The target is 5-carboxymethyl-2-hydroxymuconate Delta-isomerase from Streptomyces, or possibly one domain of it: MPHLVLEYSGNVRDSFDPTAVLAEVHTALTTAGGFRPQDFKSRAVRLDTYAVGDGSREQSFANLDVRTFAGKSPETKAALAEAALAVLTRAFAQTMSETSCDVSVQVTELDRASYARARSEHA

The starting binder is a nanobody, numbered sequentially along its chain: QVQLVESGGGLVQAGGSLRLSCAASGYTSSIVIVGWFRQAPGKEREGVAAMISRTGLTLYADSVKGRFTISRDKGKNTVYLQMDSLKPEDTATYYCAALSRISPNDLKLQWGQGTQVTVSS

Co-folded model of the target and the binder:
């Protein structure tokens, strides 16, 4: 488990490598939250279709959803969100310096009883 | 509100060191994340280092890992960036930035005015 989903509007002005940003998030979350690096499954999606606010001005956004099992304390969840937010603020620095940009992180808890996983090992 | 003032920039030869300071004033207890960014002329602004106030967790860009160290003096509301083994490509305007809590779920990003670092070959 955890699954990460980074979604951002296509009008962002940064030219980062999304894979590198996800790797930085993995490191930050591992330090803050006791995840193992090998357990992450992450994706980043640049959105071609989006709407922000009332549409009266150009705005951008990025949102990270950290999907993890229930049972973490509120303090642990806050620390995870802050650690990931620090990475995103670095990744979207150009956009945040030039435009109206909303960067957010949420921790979404899953019930273990409704989760199943199978894996294969291959060299 | 939080105000941020950088100092310590200057001219240094490649291989040298500089220490930047960011003095925070105002509602400094509201700062959740503080960090350093840089921007060279004609380039994108990039994050260099950050520190999370709650945990002391530090984060670095790959290009500066092992050479730069972010630290703080909580008693003086000051954040430092120690820059060692400086390279000409580190030449940029360096900005202190803070994310400060303005409501339970909202942080506001605030920038300092910047301090110039020039690394000569």

The site is largely helical. The target's Glu82, Leu85, Ala86 and Thr89 lie along one helix, with Ala28, Thr31 and Ala32 on a neighbouring one, and the nanobody meets this surface with its three CDR loops and part of its framework. All structures and effects on binding here are a prediction model's estimates, not measurements. Each design is compared with the reference, the best design so far.

The first design changes Arg54 to Phe in the binder's CDR2, where the arginine lies against the target's Ala79 and forms a salt bridge with Glu82. It is predicted to bind much more weakly. The ring finds no steady partner, and the binder's Ile52 loses the target's Ala86, although Leu107 settles against the target's Leu85. The missing charge pair is a likely cause.

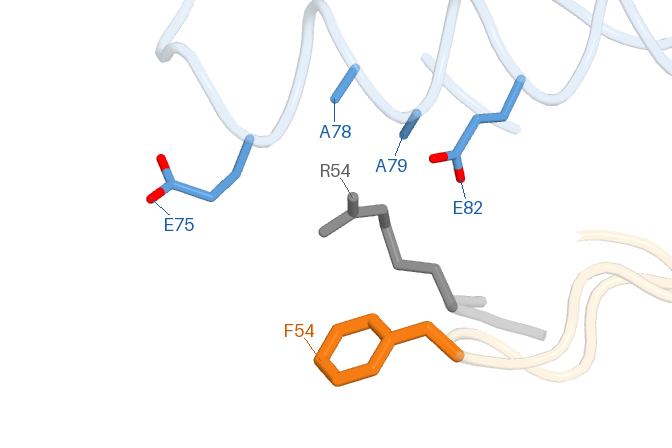
Arg54 to Phe near Glu75, Ala78, Ala79 and Glu82, with the old side chain gray, the new one orange and target residues blue. In every panel, a dashed line is a polar contact in that particular model; a bond that most other predictions lack is treated as absent in the text.

Changing the same Arg54 to Glu reverses the charge facing the target's Glu82. Computed binding goes down. The glutamate makes no lasting contact, Ile52 again leaves Ala86, and the binder's Tyr60 loses its backbone hydrogen bond to the target's Arg90. Since neutral Phe fares worse still, losing arginine probably matters more than adding repulsion.

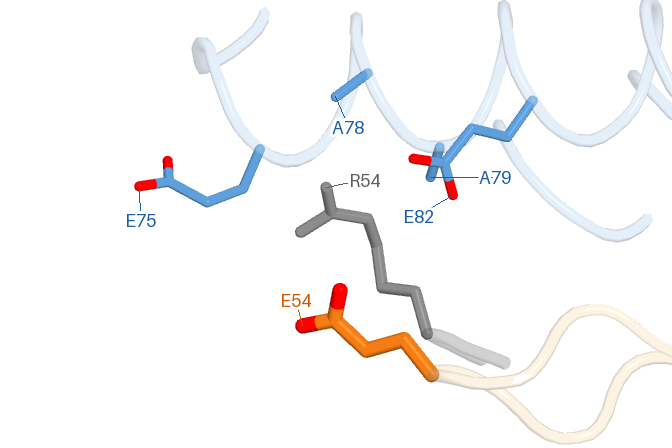
Arg54 to Glu near the target's Glu75, Ala78, Ala79 and Glu82.

In CDR3, Leu99 rests on the target's Leu85 and Thr89. With Leu99 to Tyr, the modelled interface deteriorates sharply. Tyrosine keeps Thr89 and trades Leu85 for Met96. Its hydroxyl may be hard to accommodate on this largely nonpolar patch.

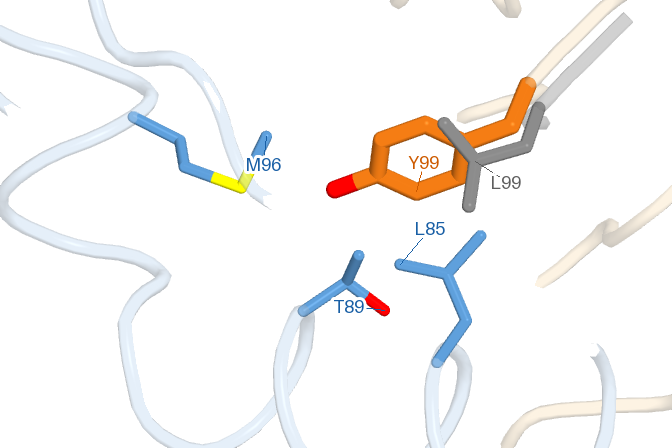
Leu99 to Tyr with the target's Leu85, Thr89 and Met96.

The next design changes Leu57 to Glu, at a CDR2 position touching the target's Thr31. The result is a large predicted loss. Glutamate only grazes the target's Ala28, Ala32 and Ala83, and the binder's Ile52 loses Ala86. Alanines offer a carboxylate little to replace the water it would shed.

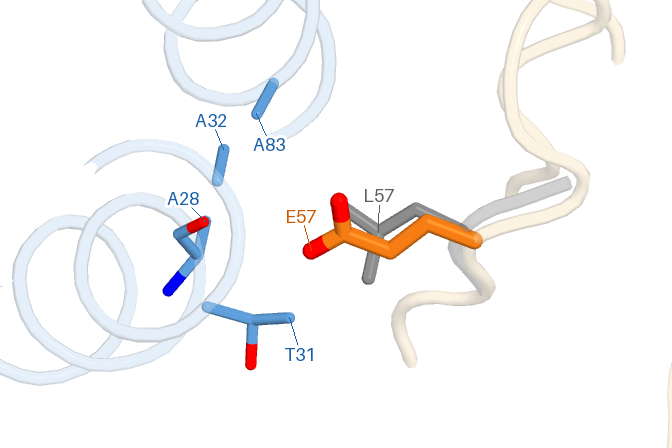
Leu57 to Glu among the target's Ala28, Thr31, Ala32 and Ala83.

Leu107 to Ile alters a CDR3 residue that just brushes the target's Leu85. This design is expected to be a weaker binder. Isoleucine brushes the same residue, so the contacts do not explain the difference.

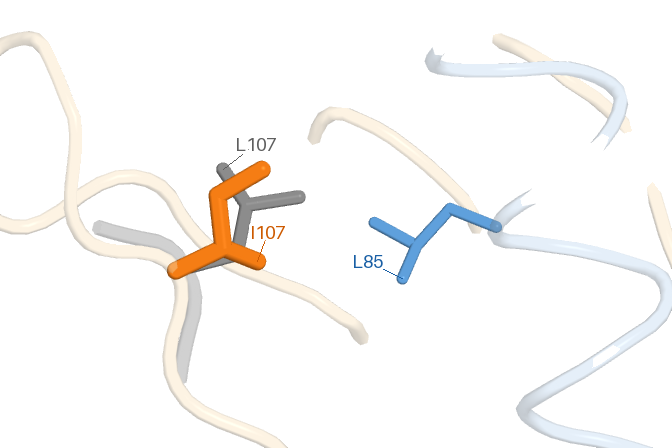
Leu107 to Ile beside the target's Leu85.

In CDR1, Val32 leans on the target's Glu82. When the change is Val32 to Asn, computed binding falls steeply. Asparagine makes a hydrogen bond to Glu82, but the binder's Arg101 loses its salt bridge to that glutamate and Ile52 loses Ala86. The new bond apparently cannot make up for the disturbance around it.

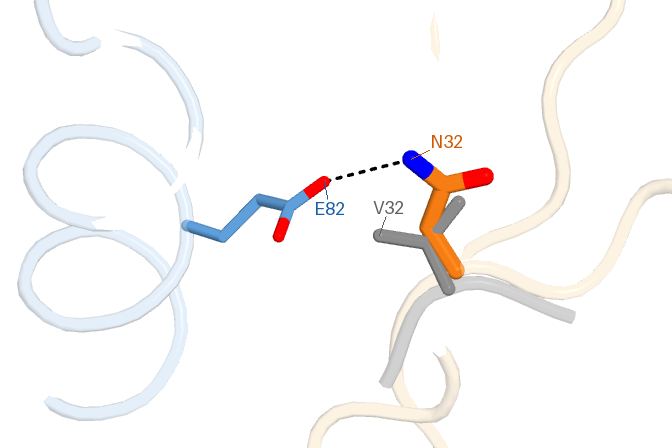
Val32 to Asn beside the target's Glu82.

Thr55 to Ile changes a CDR2 residue in only glancing contact with the target's Ala79. The modelled interface improves, and this design becomes the reference. Isoleucine reaches the target's Ala32, plausibly because a larger, nonpolar side chain can cover more of this alanine-rich surface.

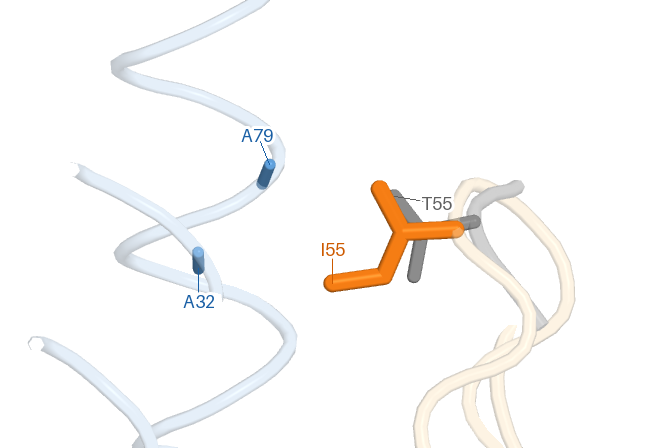
Thr55 to Ile with the target's Ala32 and Ala79.

Val32 to Asn is now made alongside Ile55, again replacing the valine against the target's Glu82. The design is predicted to bind more weakly. The hydrogen bond to Glu82 returns, while this time the binder's Ile33 loses the target's Leu85. In both settings, the amide seems to unsettle its neighbours.

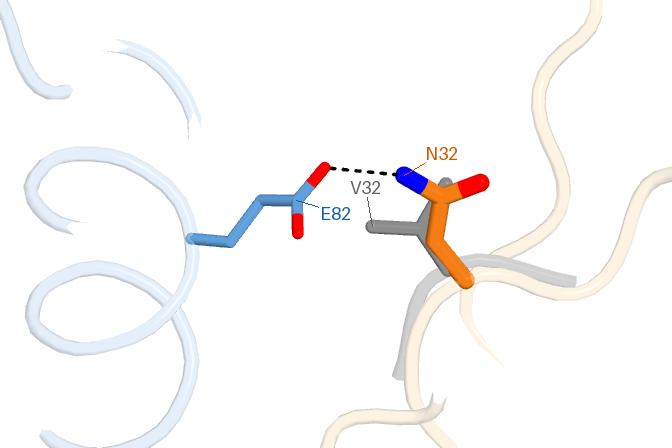
Val32 to Asn in the Ile55 design, with the target's Glu82.

Leu99 to Asp puts a short acid in place of the leucine on the target's Leu85 and Thr89. Computed binding is about the same, and the reference stands. Aspartate hardly reaches Thr89, which suggests that leucine's contacts contribute little and that a short polar group can stay clear of the patch.

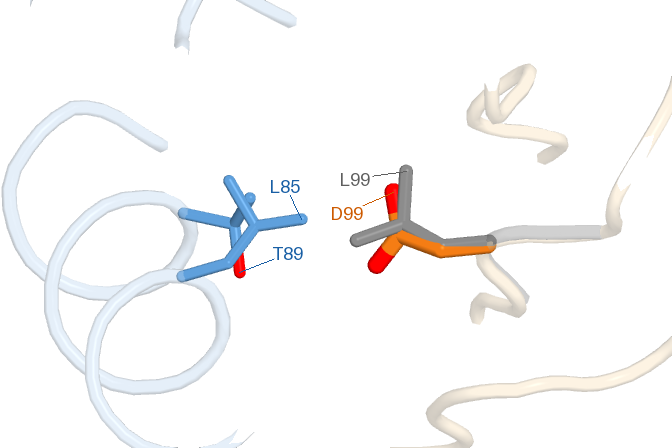
Leu99 to Asp near the target's Leu85 and Thr89.

Another design changes Leu99 to Phe, over the same Leu85 and Thr89. This brings a predicted gain, and Phe99 is carried forward. The ring sits on the target's Thr89 and Met96, and the binder's Ala50 gains contact with the target's Arg90. Tyrosine touched the same pair, so its hydroxyl may account for the contrast, though it was tried before Ile55 was present.

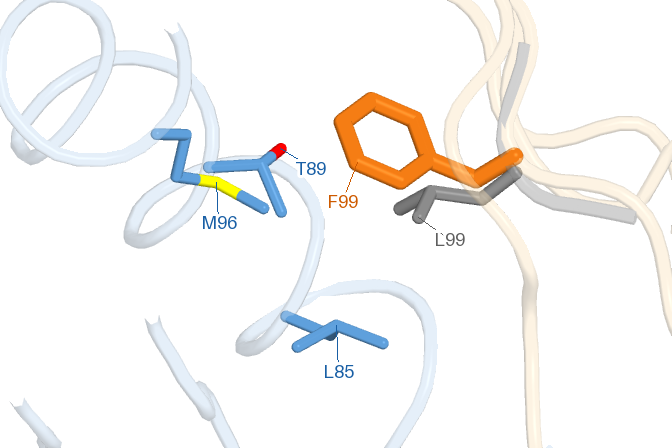
Leu99 to Phe with the target's Leu85, Thr89 and Met96.

Ile55 to Leu rearranges the branching of the side chain on the target's Ala32. Computed binding goes down. Leucine touches both Ala32 and Ala79, but the binder's Leu57 loses the target's Ala28. Branching close to the backbone may help hold CDR2 in shape.

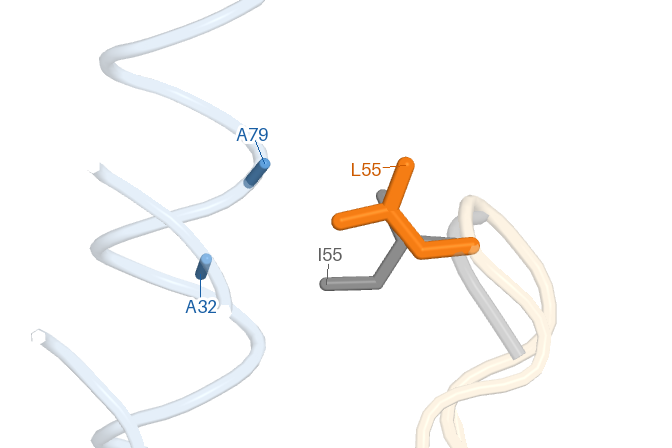
Ile55 to Leu with the target's Ala32 and Ala79.

In the current reference, Arg54 lies along the target's Ala78 and Ala79 and forms salt bridges with both Glu75 and Glu82. With Arg54 to Gln, the design is expected to be a far weaker binder. Glutamine holds no stable contact, and the binder's Ile55 slips off Ala32. Polarity alone seems insufficient without arginine's reach and positive charge.

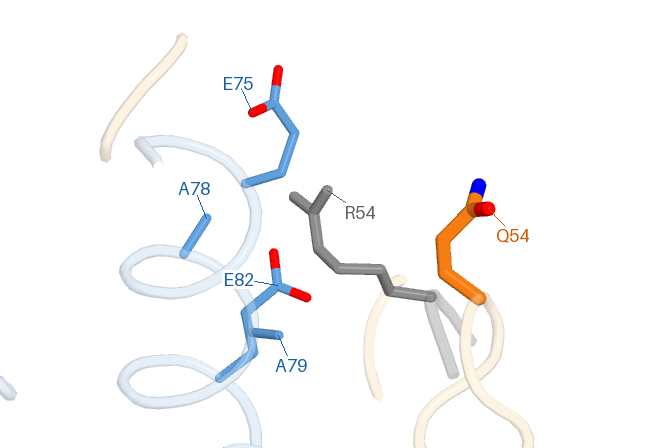
Arg54 to Gln near the target's Glu75, Ala78, Ala79 and Glu82.

Val32 to Tyr enlarges the side chain against the target's Glu82. The modelled interface deteriorates greatly. Tyrosine still touches Glu82 and the binder's Leu57 gains the target's Ala83, but Arg101 loses its salt bridge and Ile55 loses Ala32. The ring probably crowds the approach to the glutamate.

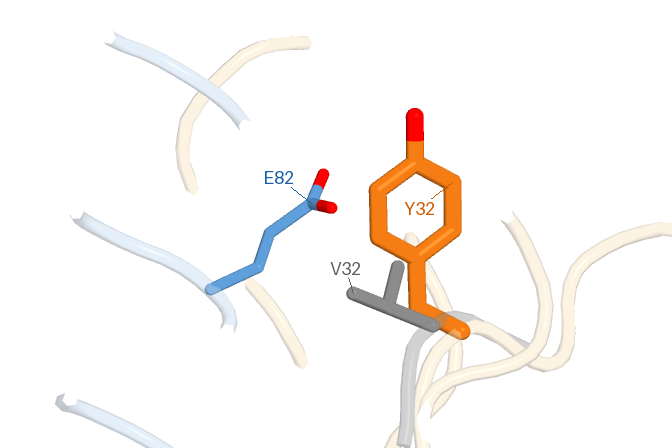
Val32 to Tyr beside the target's Glu82.

Leu57, which here touches the target's Ala28 and Thr31, is the site of the next change, Leu57 to Phe. A large predicted loss follows. The ring keeps both contacts, yet the binder's Arg54 no longer lies snugly against Ala79 and Glu82, and Ile55 leaves Ala32. The added bulk may push CDR2 out of position.

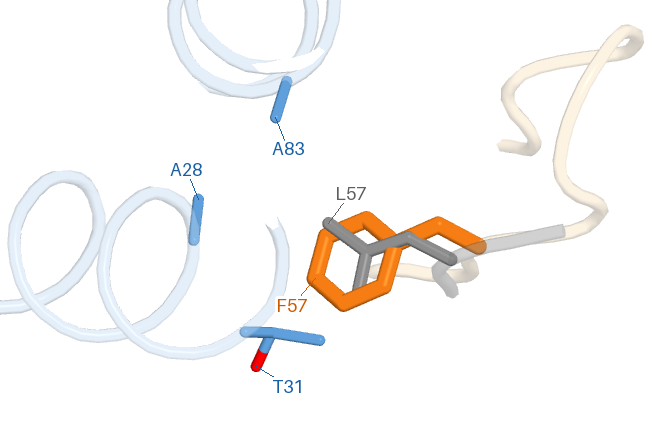
Leu57 to Phe with the target's Ala28, Thr31 and Ala83.

Leu59 to Gln replaces a CDR2 side chain resting on the target's Ala86 and Val87. This design is predicted to bind more tightly and becomes the reference. Glutamine stays on Ala86 and hydrogen bonds to the target's Arg90 and to the backbone of Ala83 and Val87. An amide can both donate and accept, and these bonds apparently outweigh the contacts that Ile55 loses with Ala32 and Leu57 with Ala28.

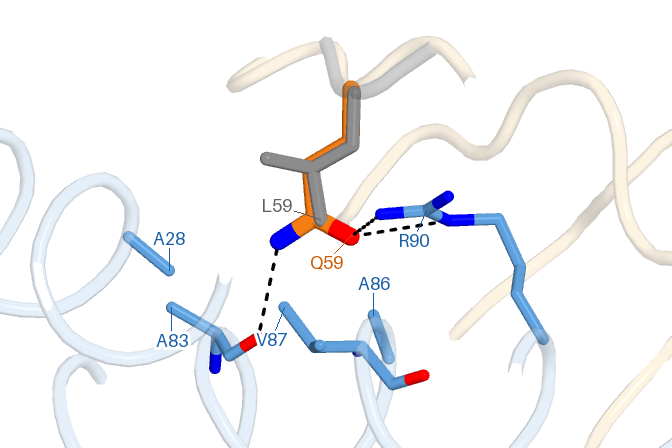
Leu59 to Gln with the target's Ala28, Ala83, Ala86, Val87 and Arg90.

Phe99 to Leu restores the original residue in place of the ring on the target's Thr89 and Met96. Computed binding is essentially unchanged, so Phe99 stays. Leucine returns to Leu85 and Thr89, while the binder's Ile33 gains Glu82 and Ile55 regains Ala32. The ring's earlier advantage seems to depend on the surrounding sequence.

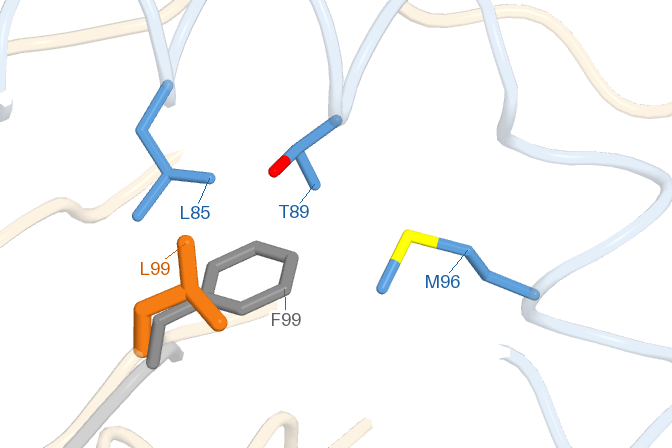
Phe99 to Leu with the target's Leu85, Thr89 and Met96.

Ile55 to Val shortens a side chain that now lies on the target's Ala79. The modelled interface holds level, and Ile55 is kept. Valine only skims Ala79, but it shares isoleucine's nonpolar character and early branching, which may be enough.

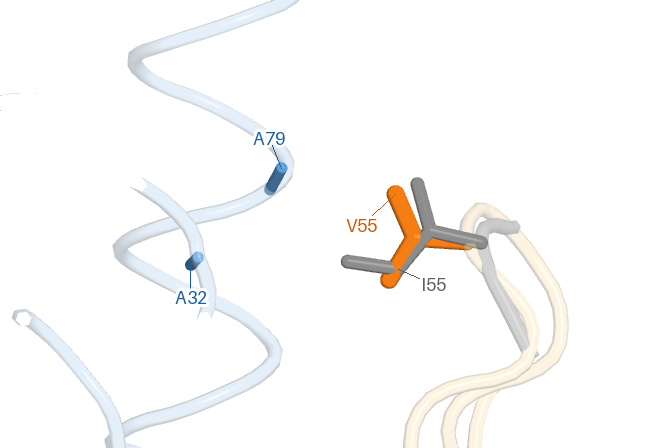
Ile55 to Val with the target's Ala32 and Ala79.

The best design overall carries Thr55 to Ile, Leu59 to Gln and Leu99 to Phe. It has a confidently modelled interface and is predicted to bind far more tightly than the starting nanobody: QVQLVESGGGLVQAGGSLRLSCAASGYTSSIVIVGWFRQAPGKEREGVAAMISRIGLTQYADSVKGRFTISRDKGKNTVYLQMDSLKPEDTATYYCAAFSRISPNDLKLQWGQGTQVTVSS

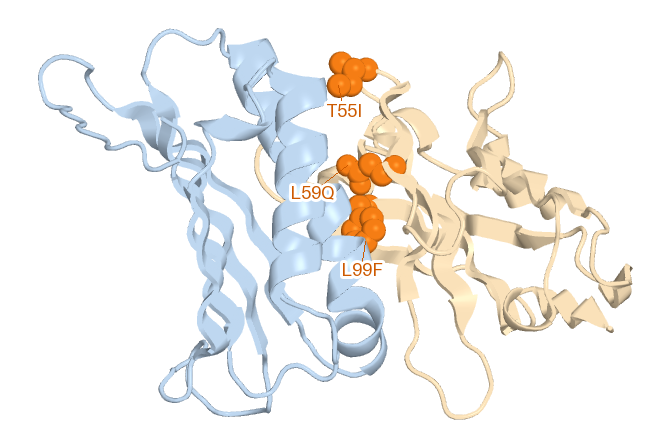
The final complex, with the target pale blue, the binder pale orange and the changed side chains as orange spheres.

Against this target, the predictions favor a binder that meets Glu82 with positive charge. Arg54 outperforms every replacement tried, Arg101 pairs with the same glutamate, and the compact Val32 beside it does better than Asn or Tyr. On the alanine-rich surface, they favor moderate aliphatic side chains, with Ile or Val at binder position 55 and Leu at 57. At 59 they favor Gln, whose amide finds partners in the target's backbone and Arg90. Position 99, over the target's Thr89, accepts Phe or Leu and even tolerated Asp, while 107 prefers Leu to Ile. Framework contacts extend the interface to the target's Ala93, Gln94 and Ser97, but were not varied.

The changes to avoid, by these predictions, are removal of Arg54, rings at 32 or 57, an acid at 57, Leu at 55 and Tyr at 99. A new hydrogen bond or a larger side chain is worth judging together with the neighbouring contacts it displaces.